# Side-chain chemistry of a minibinder against bacterial acylphosphatase

This site on bacterial acylphosphatase, a small enzyme that hydrolyses acyl phosphates, poses a mixed chemical problem. It combines a glycine-rich loop, exposed hydrophobic side chains and several positive charges. A binder has to cover the nonpolar surface while finding partners for the polar groups it takes away from water.

Target sequence: MEPAQGAAHVLVRGRVQGVGFRWFVRKTANRLGIDGWVRNLPDGAVEAFVQGDDPALETMKEELSRGPRLARVDDLVWNARSQDSSCVSFVIRS

Starting minibinder, 63 residues: MEDFDMNTKESFIRFVLIFVEEGKDDSEEDKELFREDLIYVYDKRGKKNGVSEEEFEELLKKL

Folding the sequences together gives this model.
Amino acid sequence: MEPAQGAAHVLVRGRVQGVGFRWFVRKTANRLGIDGWVRNLPDGAVEAFVQGDDPALETMKEELSRGPRLARVDDLVWNARSQDSSCVSFVIRS
Amino acid sequence: MEDFDMNTKESFIRFVLIFVEEGKDDSEEDKELFREDLIYVYDKRGKKNGVSEEEFEELLKKL
Repeated sequence: MEPAQGAAHVLVRGRVQGVGFRWFVRKTANRLGIDGWVRNLPDGAVEAFVQGDDPALETMKEELSRGPRLARVDDLVWNARSQDSSCVSFVIRS
Repeated sequence: MEDFDMNTKESFIRFVLIFVEEGKDDSEEDKELFREDLIYVYDKRGKKNGVSEEEFEELLKKL
């Protein structure tokens, strides 16, 4: 039986831009073997798509709820999604 | 909360210095992310709190 795989779309709100959040997400994704992307939204939120093993995604959710030292995470919305087969690395988007 | 709310010139400068110290990893990709973040927060908060463009450029050089 193959390991369970998943994906999620994530919105993070609070003091989350200008505090190294995208750097934090990419480092965490690389450590956990997660593919996807992260970007800053014009309204001040951080948006991400993450995919990988279910245990890695569980850890990623916990890490994003905490954020880097200078961030204040007020809200995190996690929506399960289907994996995107074209997504083969973790990238920063504009 | 003047040190971390960035509502004064001094608290903004302190925030930037902490940020630069934490992000002194010399990866070019990481430096680009940190530069984008610093420019964002300068435009949003630092400029109106009295940090000149020249002062901000000096802070950026520390990256």

All structures and binding effects described here are computed, not measured. Each mutant is compared with the parent sequence, meaning the best design up to that point.

## The two helices and the N-terminal loop

The first mutant combines F19N and E29V. In the binder's first helix, Phe19 rests against target Val19, Gly20 and Leu70, while Glu29 in the second helix only grazes target Arg26. Predicted binding is weaker, and neither mutation is kept. The mutant cannot be placed reliably on the target. Replacing a large nonpolar ring with a small amide is the likelier cause, although the two changes are not tested separately.

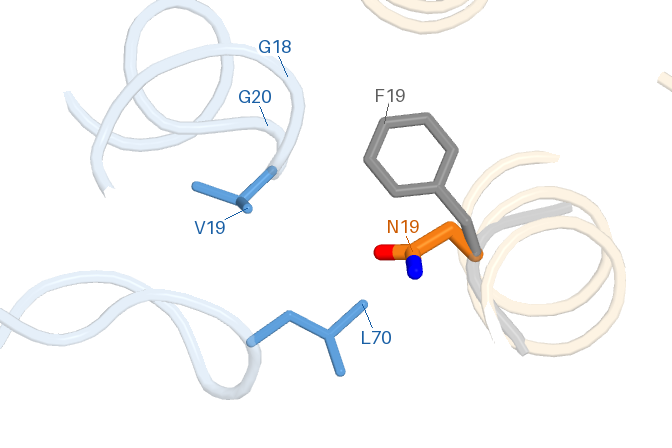
F19N is overlaid on the parent's pose near target Val19, Gly20 and Leu70, with the old side chain gray, the new one orange and target residues blue. Dashes in these pictures mark polar contacts in a single prediction; the description keeps to bonds found in a majority of the models.

D37Q alters the second helix, where binder Asp37 lies against target Gly18, hydrogen-bonds to the backbone of Gly20 and forms a salt bridge with Arg22. The mutant is predicted to bind worse and is set aside. No dependable bound arrangement emerges. Glutamine is both neutral and longer, so charge, fit or both could be responsible.

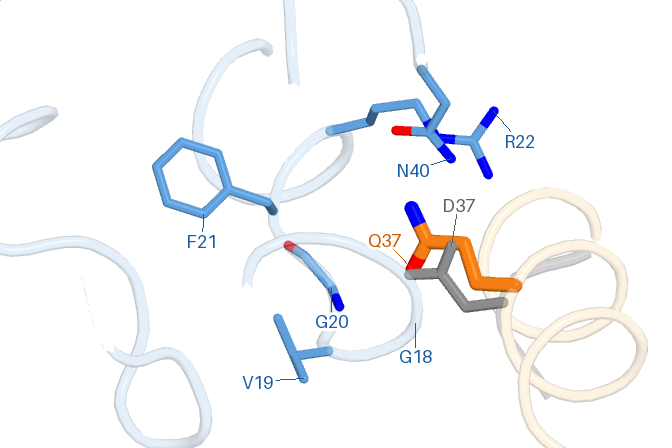
D37Q is superimposed on the parent's pose beside target Gly18, Gly20 and Arg22.

M1R and F4Y change the binder's N-terminal loop. Met1 has no lasting contact with the target, and Phe4 just brushes target Arg15. The modelled interaction gets stronger, and this mutant becomes the parent sequence. Arg1 hydrogen-bonds to the backbone of target Ala71. Tyr4 uses its own backbone to bond to target Arg15, hydrogen-bonds to Arg69, and lies against Arg69 and Leu70. Together the mutations may fasten a loose end to the target, but neither can be credited alone.

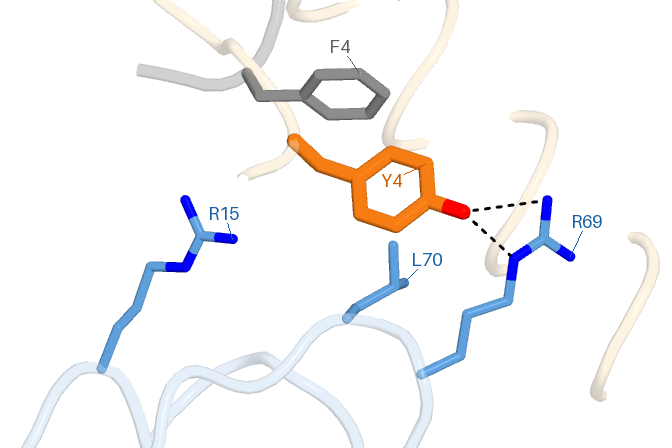
F4Y is shown with target Arg15, Arg69 and Leu70.

R45Q replaces a second-helix arginine that makes only glancing contact with target Arg15. Predicted binding is essentially unchanged, so Arg45 stays. Gln45 finds no regular partner. Removing a positive charge near another might ease repulsion, but this position seems too peripheral for that to matter.

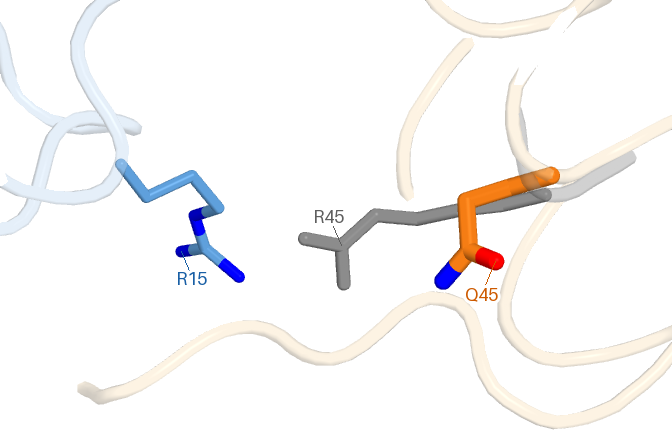
R45Q appears beside target Arg15.

## The target's glycine-rich loop

D37Q is now made in the parent sequence carrying Arg1 and Tyr4, where Asp37 still engages target Gly18, Gly20 and Arg22. This mutant is expected to be a much weaker binder and is dropped. Its placement is uncertain, which suggests that the added N-terminal contacts cannot make up for the aspartate.

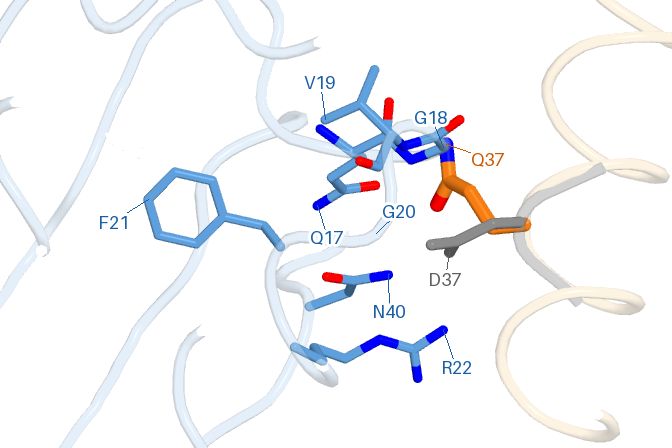
D37Q is laid onto the updated parent's pose, with target Gln17 through Arg22 and Asn40.

D37E adds a methylene group to the acidic side chain that meets the target's Gly20 backbone and Arg22. Predicted binding is far weaker, and the mutation is not kept. There is no trustworthy complex to inspect. Because glutamate preserves the charge, the result points to a need for the right reach as well.

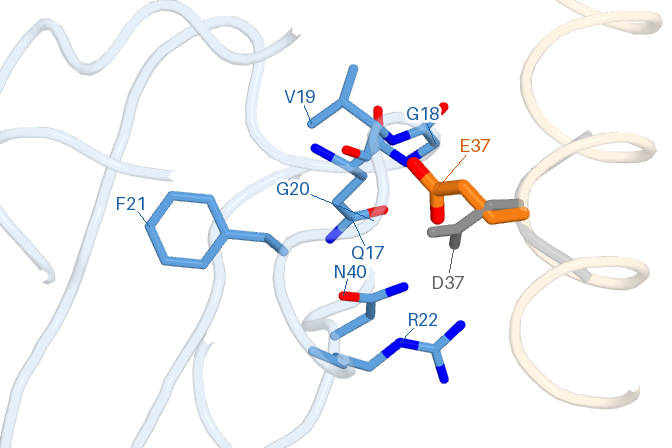
D37E is overlaid on the parent's pose near target Gly18, Gly20 and Arg22.

D37S puts a small hydroxyl side chain where Asp37 contacts target Gly18, Gly20 and Arg22. The mutant is far inferior by the score, so Asp37 remains. Here too the binding geometry is unresolved. Serine can hydrogen-bond but cannot form a salt bridge. Taken with glutamine and glutamate, it suggests that the site needs a short carboxylate able to meet backbone and arginine at once.

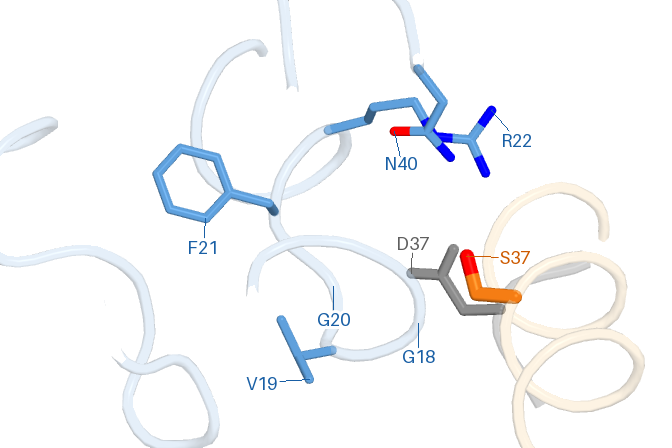
D37S is placed on the parent's pose among target Gly18 through Arg22 and Asn40.

## Around the target's Trp23

D26E lengthens a residue in the loop between the binder's first two helices. Asp26 hydrogen-bonds to target Trp23 and forms a salt bridge with Lys27. The modelled interaction gets much stronger, and Glu26 joins the parent sequence. It keeps the salt bridge and now lies against the tryptophan. Elsewhere, binder Ile18 gains contact with target Arg69, while binder Glu22 loses its salt bridge to that residue. The extra methylene plausibly lets the side chain cover part of the indole ring while still reaching the lysine.

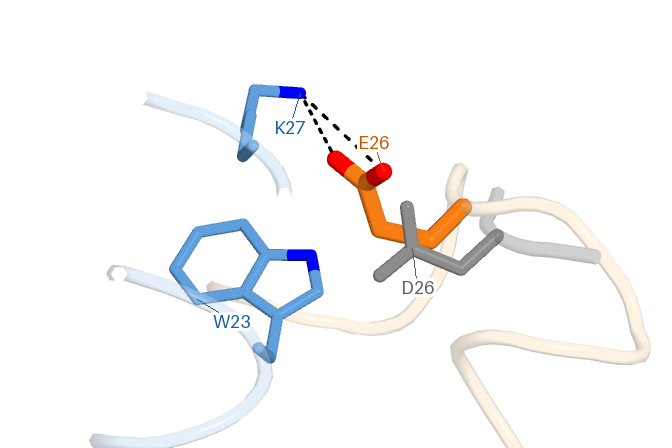
D26E is shown with target Trp23 and Lys27.

The next mutant pairs G23F with F34L. Binder Gly23, in the first helix, makes no consistent contact, while Phe34 in the second leans on target Trp23. Predicted binding is much stronger, and both mutations are carried forward. Phe23 and Leu34 each touch the tryptophan. Binder Glu22 regains its salt bridge with target Arg69, and binder Tyr40 gains a hydrogen bond to target Gln17, although Tyr4 and Ile18 give up some packing. The smaller leucine may make room for the new ring so that both helices enclose Trp23, but their separate contributions are unknown.

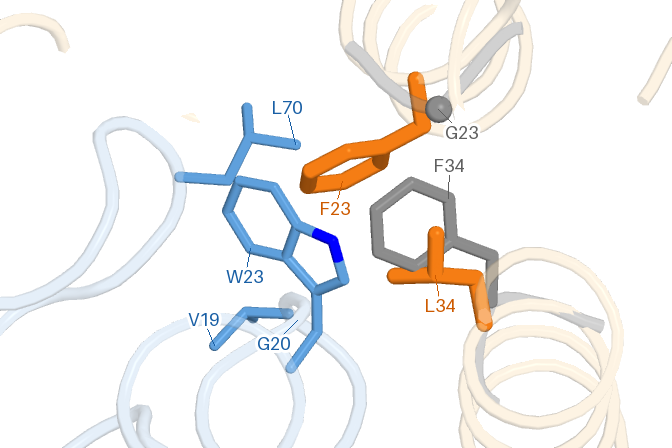
G23F and F34L are drawn with target Val19, Gly20, Trp23 and Leu70.

## The target loop around Arg69 and Leu70

E2W and I18Y introduce aromatic rings. Binder Glu2 has no settled contact, and Ile18 in the first helix now only skims target Arg69 and Leu70. The mutant is predicted to bind worse, and the parent sequence stands. Trp2 reaches Leu70, but Tyr18 makes no lasting contact, and binder Tyr4 loses both its hydrogen bond to Arg69 and its hold on Leu70. The tryptophan may compete with Tyr4 for the same surface, though Tyr18 could also contribute.

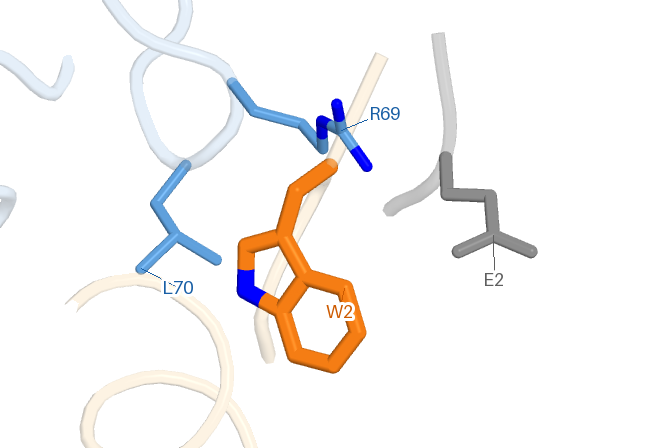
E2W appears beside target Arg69 and Leu70.

R1S shortens the binder's first residue. Arg1 at this stage hydrogen-bonds to the backbones of target Arg66 and Pro68 and rests against Arg69, but it also sits near the positive charge of Arg66. The modelled interaction stays about the same, and Arg1 is retained. Ser1 has no persistent partner. Lost bonds and relieved repulsion may cancel, or an exposed terminus may simply contribute little.

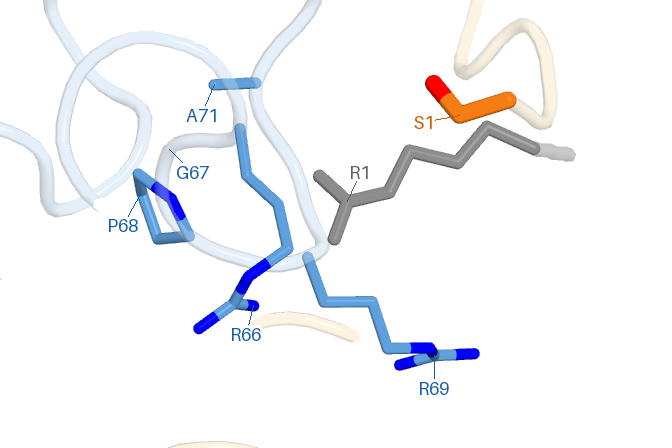
R1S is shown with target Arg66, Pro68, Arg69 and Ala71.

## The helical face and its margins

L33E puts a charge in the second helix, where binder Leu33 nestles against target Arg22, Trp23 and Ile92. Predicted binding is weaker, so leucine stays. Glu33 keeps only the Ile92 contact, and binder Glu36 loses its salt bridge with Arg22, although Tyr4 and Ile18 gain some packing elsewhere. An acid near an arginine can look attractive, but this spot probably needs nonpolar cover for the indole and the arginine's hydrocarbon stem.

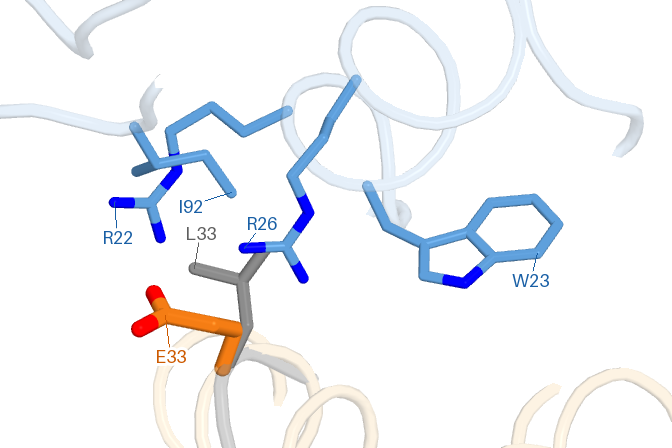
L33E is drawn among target Arg22, Trp23, Arg26 and Ile92.

F15M and Y40S change one ring in each contacting helix. Binder Phe15 covers target Val19 and Leu70, while Tyr40 lies over target Gln17 and Gly18 and hydrogen-bonds to the glutamine. This mutant is inferior by the score and is not adopted. Met15 touches Leu70 but not Val19, and Ser40 falls out of contact. Binder Lys44 picks up a bond to Gln17, while binder Val41 leaves Gly18. Thinner coverage of the glycine-rich loop is a likely cause, and either mutation could account for it.

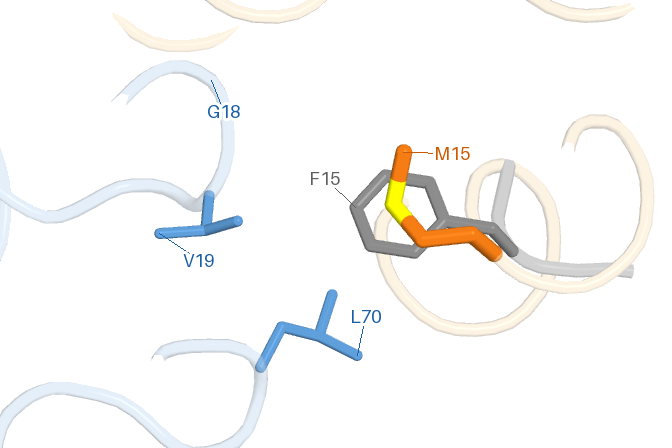
F15M is shown with target Gly18, Val19 and Leu70.

E2P places proline in the N-terminal loop, where Glu2 has no regular target partner. The mutant is predicted to bind about as well as the parent sequence, which is kept. Pro2 does not engage the target either, so neither the lost charge nor the restricted backbone appears to matter much.

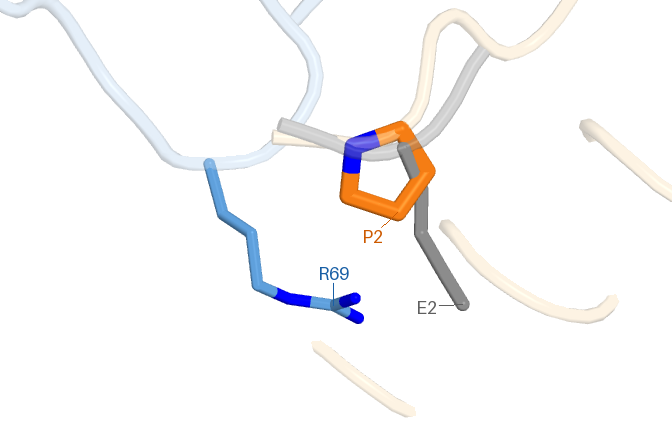
E2P appears with target Arg69.

F19Y adds a hydroxyl to the binder ring that sits against target Val19 and Leu70. The modelled interaction gets weaker, and Phe19 is retained. Tyr19 touches the same residues, so its own contacts do not explain the result. Farther away, binder Glu26 loses a hydrogen bond to target Trp23, and binder Tyr40 loses contact with target Gly18. The hydroxyl may be costly to bury, or it may nudge the binder out of position.

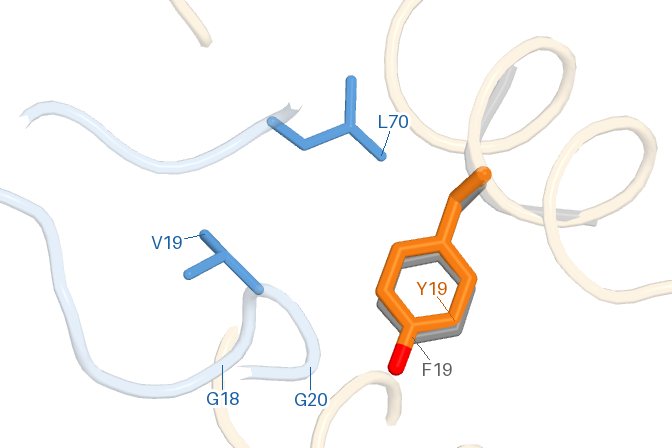
F19Y is drawn with target Gly18, Val19, Gly20 and Leu70.

Y4N and I18E come together. Binder Tyr4 hydrogen-bonds to target Arg69 and rests on Leu70, while Ile18 is at the fringe of both. Predicted binding hardly moves, and the parent sequence is unchanged. Asn4 bonds through its backbone to target Arg15, Glu18 remains marginal, and binder Arg1 no longer sits close to the like charge of target Arg66. This edge seems able to trade one set of modest interactions for another.

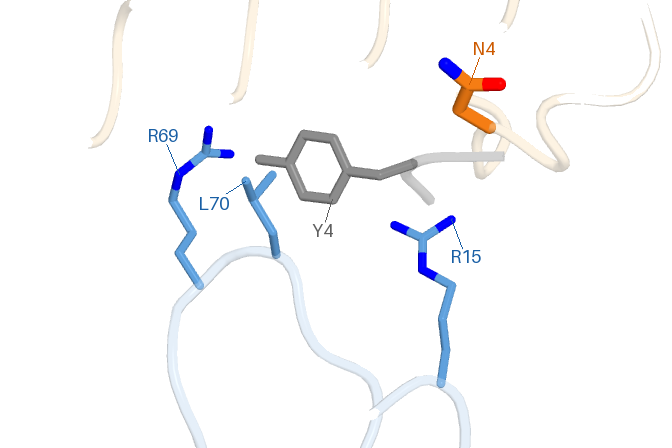
Y4N is shown beside target Arg15, Arg69 and Leu70.

F15H and L34P replace binder Phe15, which contacts target Val19 and Leu70, and Leu34, which contacts target Trp23. The mutant is expected to be a far weaker binder and is discarded. His15 keeps only Leu70. Pro34 still touches Trp23, but that tryptophan loses its hydrogen bond with binder Glu26 and its contact with Asp30, and binder Tyr40 no longer bonds to target Gln17. Proline may distort the second helix, and histidine is a more polar cover for a hydrophobic patch. Their effects cannot be separated here.

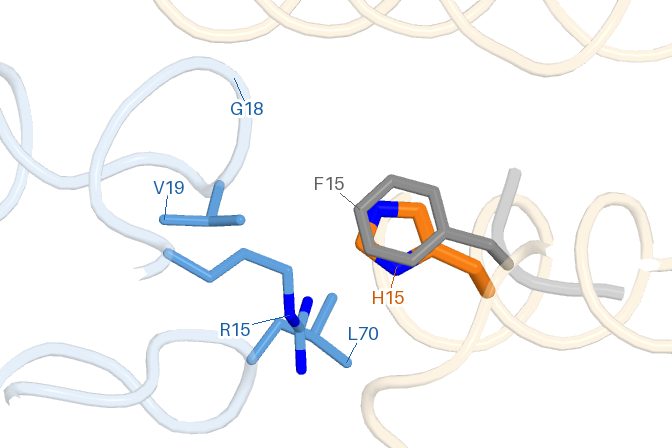
F15H appears with target Arg15, Gly18, Val19 and Leu70.

E36Q neutralizes a second-helix glutamate that forms a salt bridge with target Arg22. By the score, the mutant is about level with the parent sequence, so Glu36 stays. Gln36 holds no stable contact, while binder Tyr4 gains packing against target Arg69. The bridge may be dispensable because binder Asp37 also pairs with Arg22.

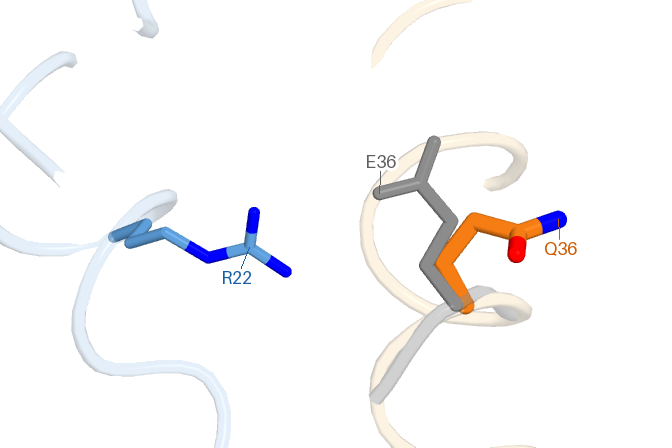
E36Q is shown beside target Arg22.

## The whole interface

The best design of the series carries M1R, F4Y, G23F, D26E and F34L. It is predicted to bind far better than the starting design, and its interface is modelled with confidence.

Final sequence: REDYDMNTKESFIRFVLIFVEEFKDESEEDKELLREDLIYVYDKRGKKNGVSEEEFEELLKKL

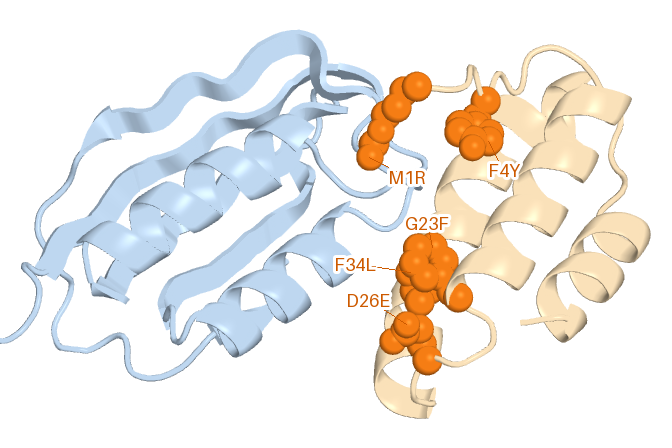
The final complex is shown with the target pale blue, the binder pale orange and the side chains that differ from the start as orange spheres.

The predictions favor aspartate at binder position 37, where it meets the target's Gly20 backbone and Arg22. They also favor surrounding target Trp23 with nonpolar side chains, here Leu33 and the Phe23 and Leu34 pair, with glutamate at position 26 reaching both that ring and target Lys27. Over target Val19 and Leu70, phenylalanine is preferred at binder position 19. Phe15 on the same patch and Tyr40 over target Gln17 and Gly18 also appear useful, though that evidence comes from paired mutations.

Binder positions 1, 2, 36 and 45 tolerate the single substitutions tried, as positions 4 and 18 tolerate Y4N with I18E, so a visible hydrogen bond or salt bridge need not be essential. The predictions argue against changing the length or charge of Asp37, adding polar groups at hydrophobic positions 19 and 33 and, more tentatively, placing proline in the second helix.